# Tuning a minibinder against a NO VEIN C-terminal domain protein

The target is a NO VEIN C-terminal domain-containing protein from Alphaproteobacteria. Its site combines a largely hydrophobic helical surface with neighboring loops rich in polar and charged residues. The binder is a helical miniprotein of 65 residues.

Target sequence: MTAQDPLMEFTGSSVNGLNEAPPLFLESAPVLSSDDNVRHEGLDRLVRKFDPADRDDRNRALGLSGEETILLFERKRLTDAGMPELAGKIRWVSQEDGDGAGYDIRSFDFSGYERLLEVKTTRGYQKTPFYLSRNELEFSEERPDAFRIVRLYDFARVPRAFELSPPLNKVVRIRPESYKASFA

Starting binder: SADEYVEIVRSLKIDPVEFAKAVARDTGGSERAIRSIERLGQSPDYTLEKGLERLREVLREALRQ

Co-folded model of the target and the binder:
Amino acid sequence: MTAQDPLMEFTGSSVNGLNEAPPLFLESAPVLSSDDNVRHEGLDRLVRKFDPADRDDRNRALGLSGEETILLFERKRLTDAGMPELAGKIRWVSQEDGDGAGYDIRSFDFSGYERLLEVKTTRGYQKTPFYLSRNELEFSEERPDAFRIVRLYDFARVPRAFELSPPLNKVVRIRPESYKASFA
Amino acid sequence: SADEYVEIVRSLKIDPVEFAKAVARDTGGSERAIRSIERLGQSPDYTLEKGLERLREVLREALRQ
């Protein structure tokens, strides 16, 4: 696994989206904090009712834009490092093969080992909650060596990103949110 | 505190007018108060900062109770 810490940035942005190449800052992930943050129970419930994670999860255009941003960033990263053959192998799996794989993008580190990226995009701040599907969580457990969540935040302005590596329960707090009911 | 919830709403990109209406509704705010919040959000000179300032006022009142 490649330990990447430097901020990587490329320039090129468009307000109207005609020529998309927004700058991107790759940062360290926030530290998982204690869950003892008691402020006001009624207002905390109200914030949860607005459910910003569901808002973002339902925004397909936002999700697609985030995936494309990371795709372009990964290609540039490898090309700039003198690895155009690896950059050429990068694949936008969610678009070309569908969502069943458990990740969006197949990329590579500088040693040529796989980086299997699940992109989660928000216009909110760094700690805005997001949803994981069961398929994504299970894949993170099957391929902890390669699976990464790439969190894009503040996307509408100057997008910033960080990566989360499995085991995911050490880096975020995961809570089940729904149940599928069936007759089988 | 009121200031903490204003920053939470700002940071999560929650609509401050909708949140303020929900707070007022949940804390027994009058129909006049809720309508005043709605009118602010529909104003042609509405800005995010105006919405956040009204939310701060609503939160200060709600937390005082």
């Amino acid at each position: 696994m490649t330990a990447q810490d430097p901020l990587m940035e490329f320039t090129g942005s468009s307000v109207n989206g005609l020529n998309e190449a927004p700058p991107l800052f790759l940062e360290s992930a926030p530290v998982l904090s204690s869950d003892d943050n008691v402020r006001h129970e009624g207002l905390d419930r109200l914030v949860r009712k607005f459910d910003p994670a569901d808002r973002d999860d339902r925004n397909r255009a936002l999700g697609l834009s985030g995936e494309e941003t990371i795709l372009l960033f990964e290609r540039k990263r490898l090309t700039d490092a003198g690895m155009p053959e690896l950059a050429g192998k990068i694949r936008w799996v969610s678009q070309e093969d569908g969502d069943g794989a458990g990740y969006d993008i197949r990329s590579f580190d500088f040693s040529g080992y796989e980086r299997l990226l699940e992109v989660k995009t928000t216009r909110g701040y760094q700690k805005t909650p997001f949803y994981l599907s069961r398929n994504e969580l299970e894949f993170s457990e099957e391929r902890p060596d390669a699976f990464r969540i790439v969190r894009l935040y503040d996307f509408a302005r100057v997008p910033r990103a960080f990566e989360l590596s499995p085991p995911l329960n050490k880096v975020v707090r995961i809570r089940p949110e729904s149940y599928k009911a069936s007759f089988a | 505190s009121a200031d903490e919830y204003v920053e939470i709403v700002r940071s999560l990109k929650i609509d401050p007018v909708e949140f303020a209406k929900a707070v007022a509704r949940d804390t027994g705010g009058s129909e006049r108060a809720i309508r005043s919040i709605e009118r602010l959000g529909q104003s042609p000179d509405y800005t995010l900062e105006k919405g956040l300032e009204r939310l701060r006022e609503v939160l200060r009142e709600a937390l005082r109770q």

All structures and effects on binding here are computed, not measured. Each candidate is made from, and compared with, the best design so far, called the working design.

## 1. F19W

Binder F19, in helix 2, rests on the target's L46, V47 and F50. Under F19W, the interface is predicted to become much weaker. No reliable pose emerges, perhaps because tryptophan's larger ring cannot fit this patch.

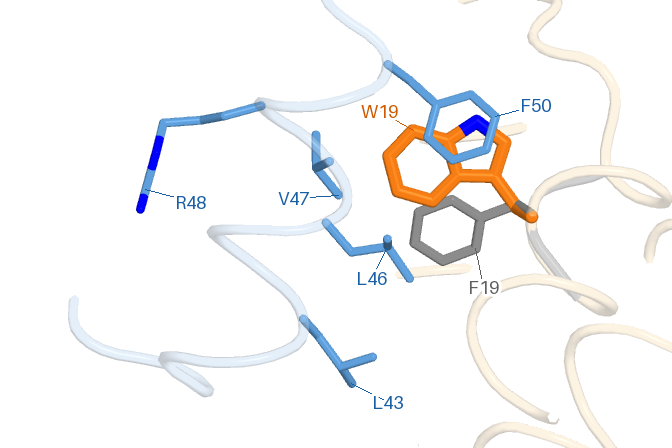
F19W, laid onto the earlier pose near target L46, V47 and F50, with the old side chain gray, the new one orange and target residues blue. The close-ups each come from a single predicted structure, whose polar contacts are dashed; the discussion ignores those that don't recur across predictions.

## 2. Y5V and S11I

In helix 1, Y5 lies against target R39, H40, L43 and V47, hydrogen bonding to D44 and the H40 backbone. S11 touches target Y125, and their backbones hydrogen bond. The predicted outcome of Y5V with S11I is a large loss of binding, with no dependable pose. Valine cannot make tyrosine's side-chain hydrogen bonds, though either substitution could be responsible.

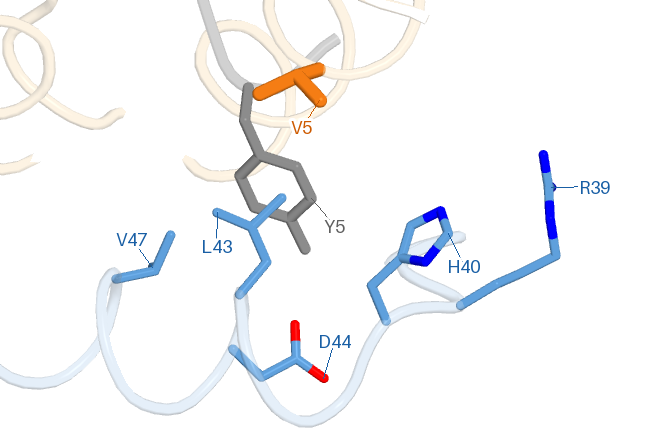
Y5V with target R39, H40, L43, D44 and V47.

## 3. S11N and K13R

S11 sits against target Y125, while K13, in the following loop, hydrogen bonds to target R55 and the R123 backbone. Together, S11N and K13R are predicted to enhance affinity. Those contacts persist, and R13 adds a salt bridge to target D154. That bridge may explain the gain, but neither substitution is tested alone. Both enter the working design.

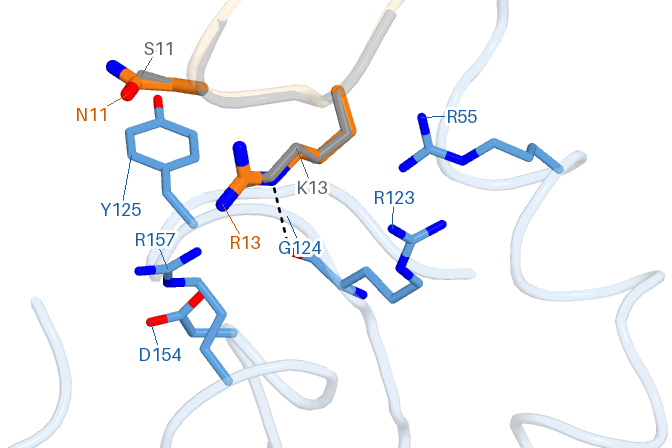
S11N and K13R with target R55, R123, Y125 and D154.

## 4. L12N and V23L

L12, ending helix 1, nestles against target P52, Y125 and T128, its backbone bonding to R55. V23, in helix 2, touches target L43. The L12N/V23L variant is expected to bind about as well as the working design. N12 trades packing on T128 for a hydrogen bond, and L23 also reaches L46. Gains and losses may cancel, and neither substitution is kept.

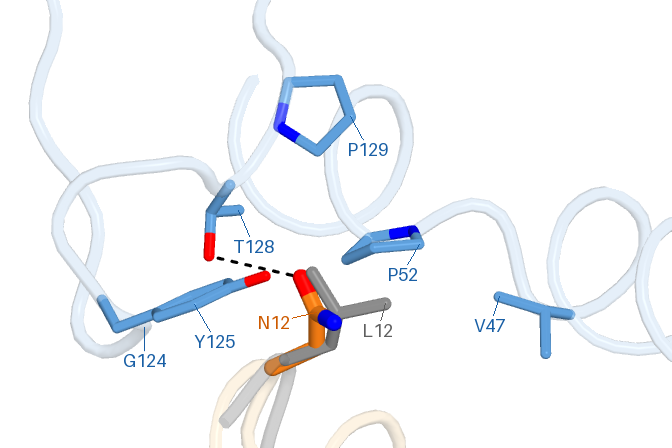
L12N with target P52, Y125 and T128.

## 5. L12K and G41R

L12 packs among target P52, Y125 and T128, whereas binder G41, in helix 3, makes no consistent target contact. With L12K and G41R, binding is expected to decrease sharply, and the pose becomes uncertain. Lysine may put a charge somewhere too enclosed, or arginine may disturb the binder's fold.

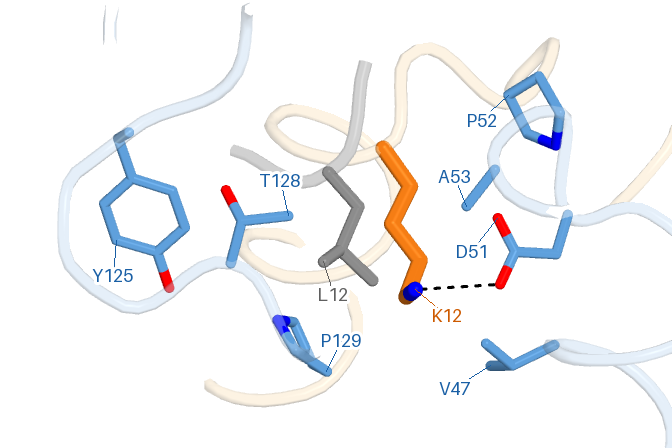
L12K with target P52, Y125 and T128.

## 6. L12F

Here L12, beside target P52, Y125 and T128, changes alone. Under L12F, the modelled interface becomes weaker. The ring gains target V47, K127 and P129 but loses Y125, while binder R13 picks up target G124. Touching more residues need not mean fitting better, and leucine stays.

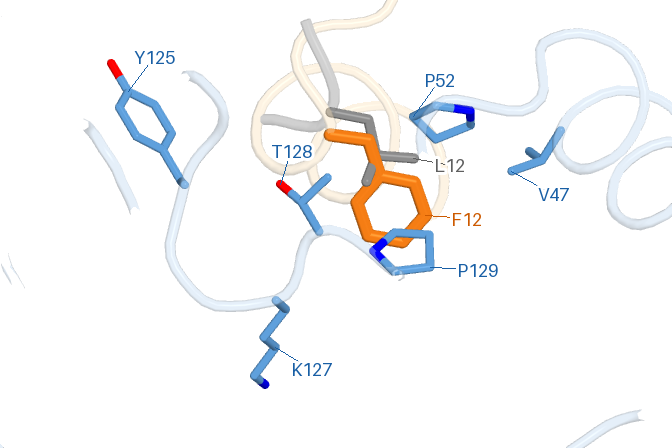
L12F with target V47, P52, Y125, K127, T128 and P129.

## 7. A22G

A22, in helix 2, sets its methyl group against target L46 and F50. The computed outcome of A22G is a gain in binding. G22 only grazes L46, and glycine usually destabilizes helices, so the contacts do not explain this result. A22G joins the working design.

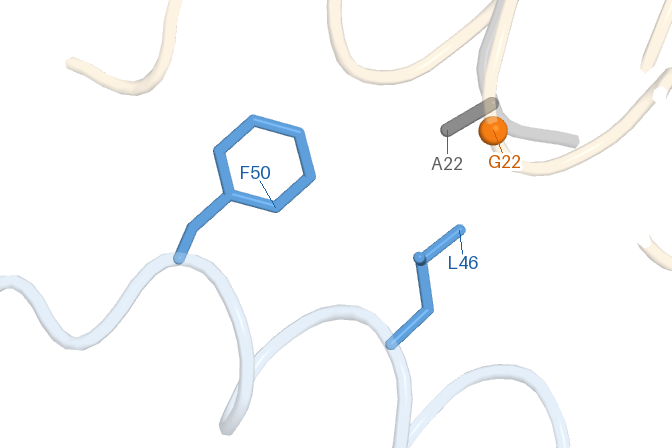
A22G with target L46 and F50.

## 8. I14W and F19M

Loop residue I14 leans on target F50, which F19 also contacts along with L46 and V47. Combined, I14W and F19M are predicted to reduce affinity greatly. The binder cannot be placed reliably. Adding bulk at one position while removing a ring at the other may spoil their shared fit around F50.

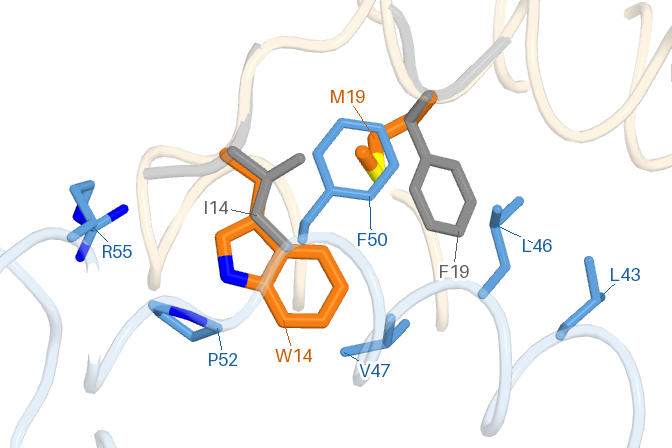
I14W and F19M, laid onto the earlier pose near target L46, V47 and F50.

## 9. V23H

In the current model, V23 touches target L43 and L46. The V23H variant is predicted to bind about as avidly as the working design. H23 retains only L43, while binder F19 gains L43 and binder D26 forms a salt bridge with target K49. These shifts may offset each other, and valine remains.

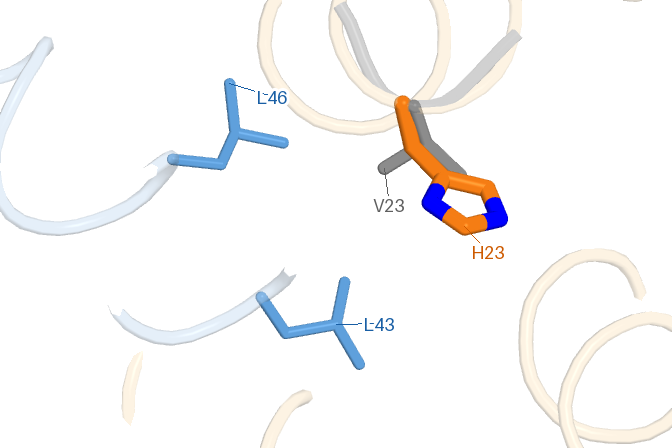
V23H with target L43 and L46.

## 10. I8L

I8, in helix 1, now contacts target V47. With I8L, binding is expected to increase. Leucine touches the same residue, so the contacts offer no clear explanation. Its different branching may fit better, and it generally favors helices more than isoleucine does. I8L is carried forward.

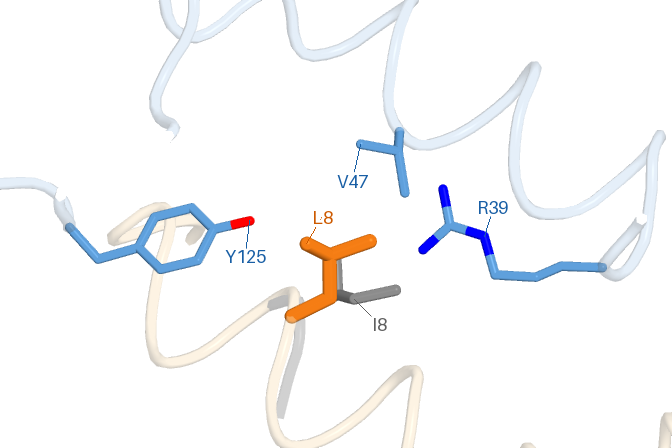
I8L with target R39, V47 and Y125.

## 11. Y5Q and L63F

Y5 packs along target H40, L43, D44 and V47 and hydrogen bonds to H40 and D44. L63, in helix 4, also meets H40 and L43. Under Y5Q and L63F, the predicted interface becomes far weaker, leaving no trustworthy pose. Glutamine lacks tyrosine's broad ring and phenylalanine may crowd the site, but their effects cannot be separated.

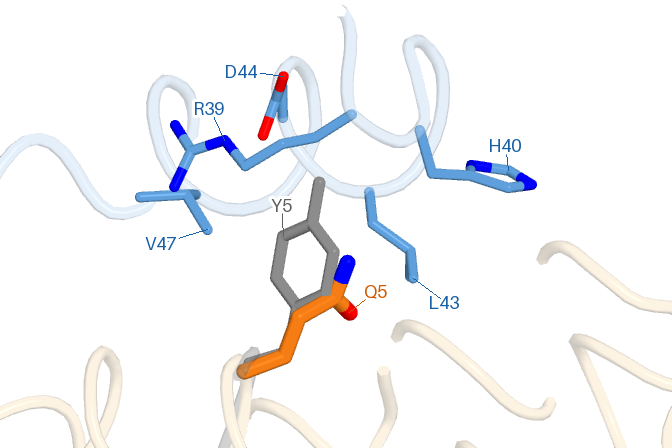
Y5Q, laid onto the earlier pose near target H40, L43, D44 and V47.

## 12. F19I

F19 covers target L46, V47 and F50. The predicted outcome of F19I is a severe loss of binding, without a settled pose. Since tryptophan also fares badly, this patch seems to need phenylalanine's particular size and shape, beyond simple hydrophobicity.

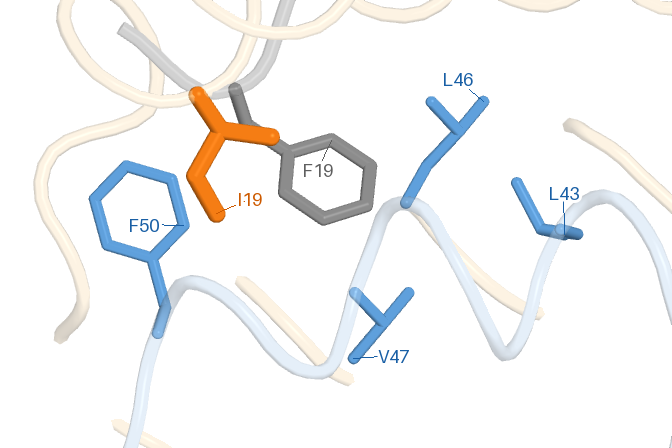
F19I with target L43, L46, V47 and F50.

## 13. L8F

The recently added L8 rests on target V47. L8F is predicted to be strongly affinity-reducing, and its placement is unreliable. A position that accommodates isoleucine and leucine may lack room for a rigid aromatic ring.

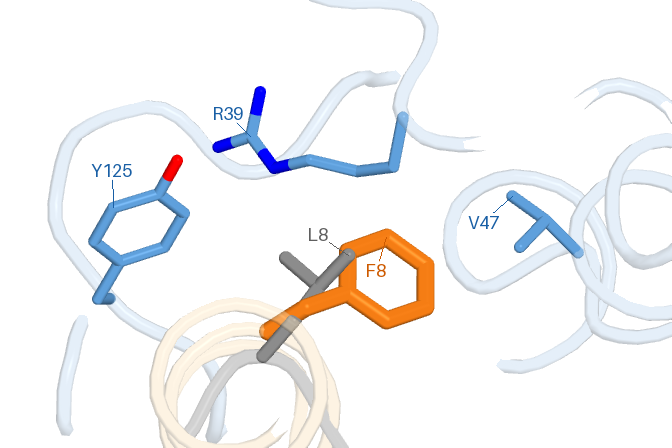
L8F with target R39, V47 and Y125.

## 14. N11V and R13Y

N11 contacts target Y125. R13 hydrogen bonds to target R55 and R123 and pairs with D154, despite the like charge of nearby R157. The N11V/R13Y variant is expected to bind far less avidly than the working design, with no convincing pose. Tyrosine cannot form the salt bridge, and valine, branched close to the backbone, may sit poorly beside Y125. Either could matter.

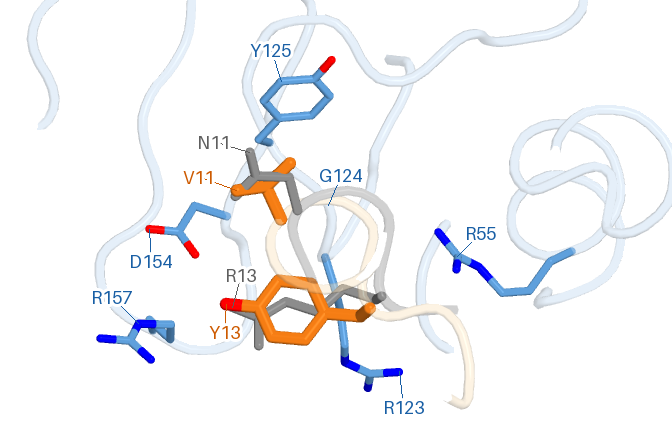
N11V and R13Y, laid onto the earlier pose near target R55, R123, Y125, D154 and R157.

## 15. L8F and L12V

L8 meets target V47, and L12 meets P52, Y125 and T128. With L8F and L12V, binding is expected to fall steeply, and no firm pose appears. L8F does this alone, so the result reveals little about valine at position 12.

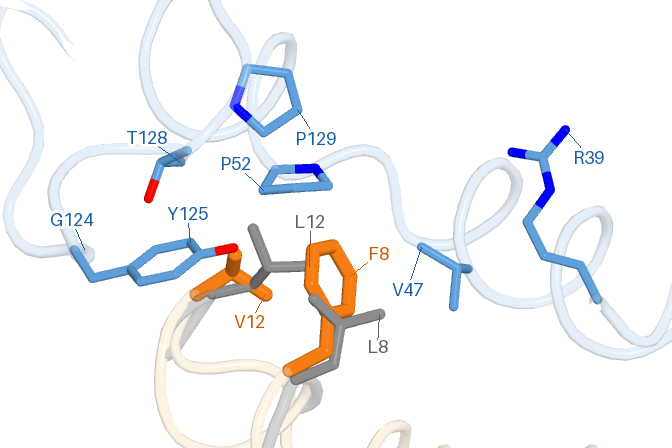
L8F and L12V with target V47, P52, Y125 and T128.

## 16. Y5L

Y5, with its packing and its hydrogen bonds to target H40 and D44, now changes alone. Under Y5L, the computed interface becomes much weaker and the pose doubtful. Leucine is hydrophobic but has neither ring nor hydroxyl, suggesting that one or both matter here.

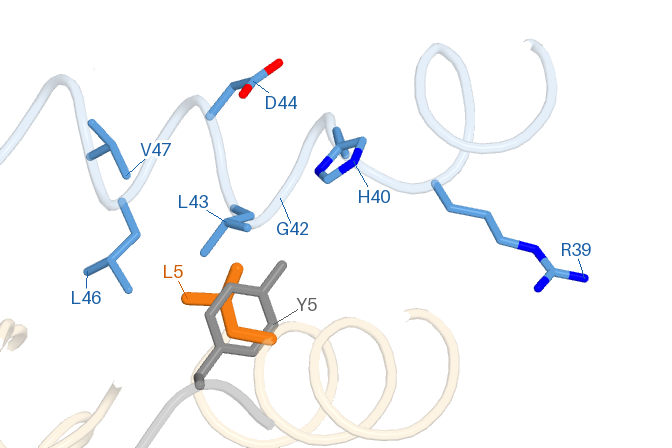
Y5L with target H40, L43, D44 and V47.

## 17. Y5A and E18L

Y5 spans target H40, L43, D44 and V47, while E18, in helix 2, lies against target F50. The predicted outcome of Y5A with E18L is a large loss of binding, with no credible pose. Removing tyrosine is probably enough, judging from Y5L, so the effect of E18L remains unknown.

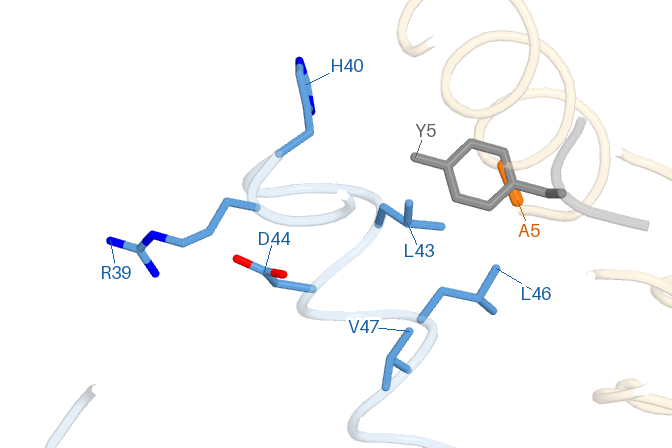
Y5A with target H40, L43, D44 and V47.

## 18. I14V

I14 touches target F50 from the loop between helices 1 and 2. I14V is predicted to reduce affinity substantially. Valine still reaches F50, so the contacts do not account for the drop. Losing one carbon may loosen the packing that positions this loop.

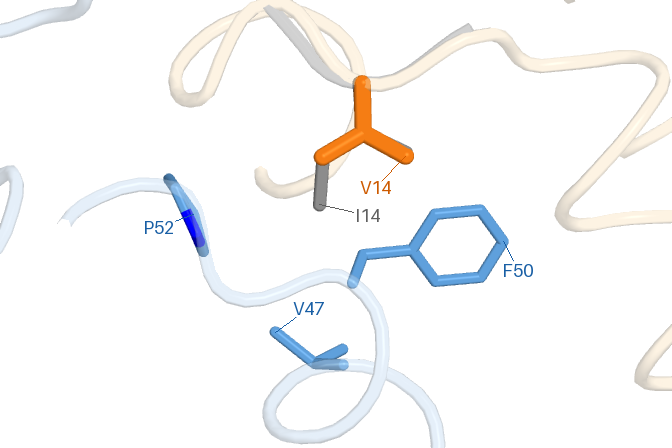
I14V with target V47, F50 and P52.

## The final design

The best design overall is candidate 10, carrying I8L, S11N, K13R and A22G. It has a confidently modelled interface and is predicted to bind far better than the starting binder.

Final binder: SADEYVELVRNLRIDPVEFAKGVARDTGGSERAIRSIERLGQSPDYTLEKGLERLREVLREALRQ

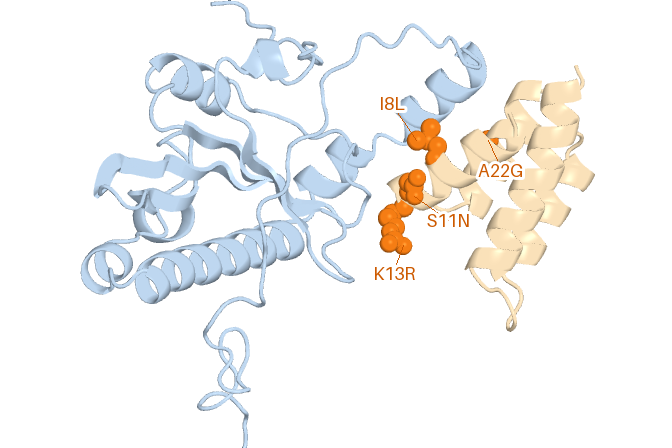
The final complex, with the target pale blue, the binder pale orange and side chains that differ from the start as orange spheres.

## What this target wants

Along the target's helical surface, the predictions favor closely fitted hydrophobic side chains: leucine at binder position 8 against V47, isoleucine at 14 against F50, and phenylalanine at 19 across L46, V47 and F50. Tyrosine at 5 adds both packing and hydrogen bonds to H40 and D44. Binder L59 and L63 also cover target L43, though neither is tested alone.

Toward the target's loops, the predictions favor leucine at 12 and the pairing of asparagine at 11 with arginine at 13, which reaches D154. Glycine is preferred over alanine at 22 for unclear reasons, and position 23 appears tolerant.

They argue against replacing Y5 or F19, shortening I14, or putting phenylalanine at 8 or 12. In these models, a side chain's shape seems to matter more than its bulk or how many residues it touches.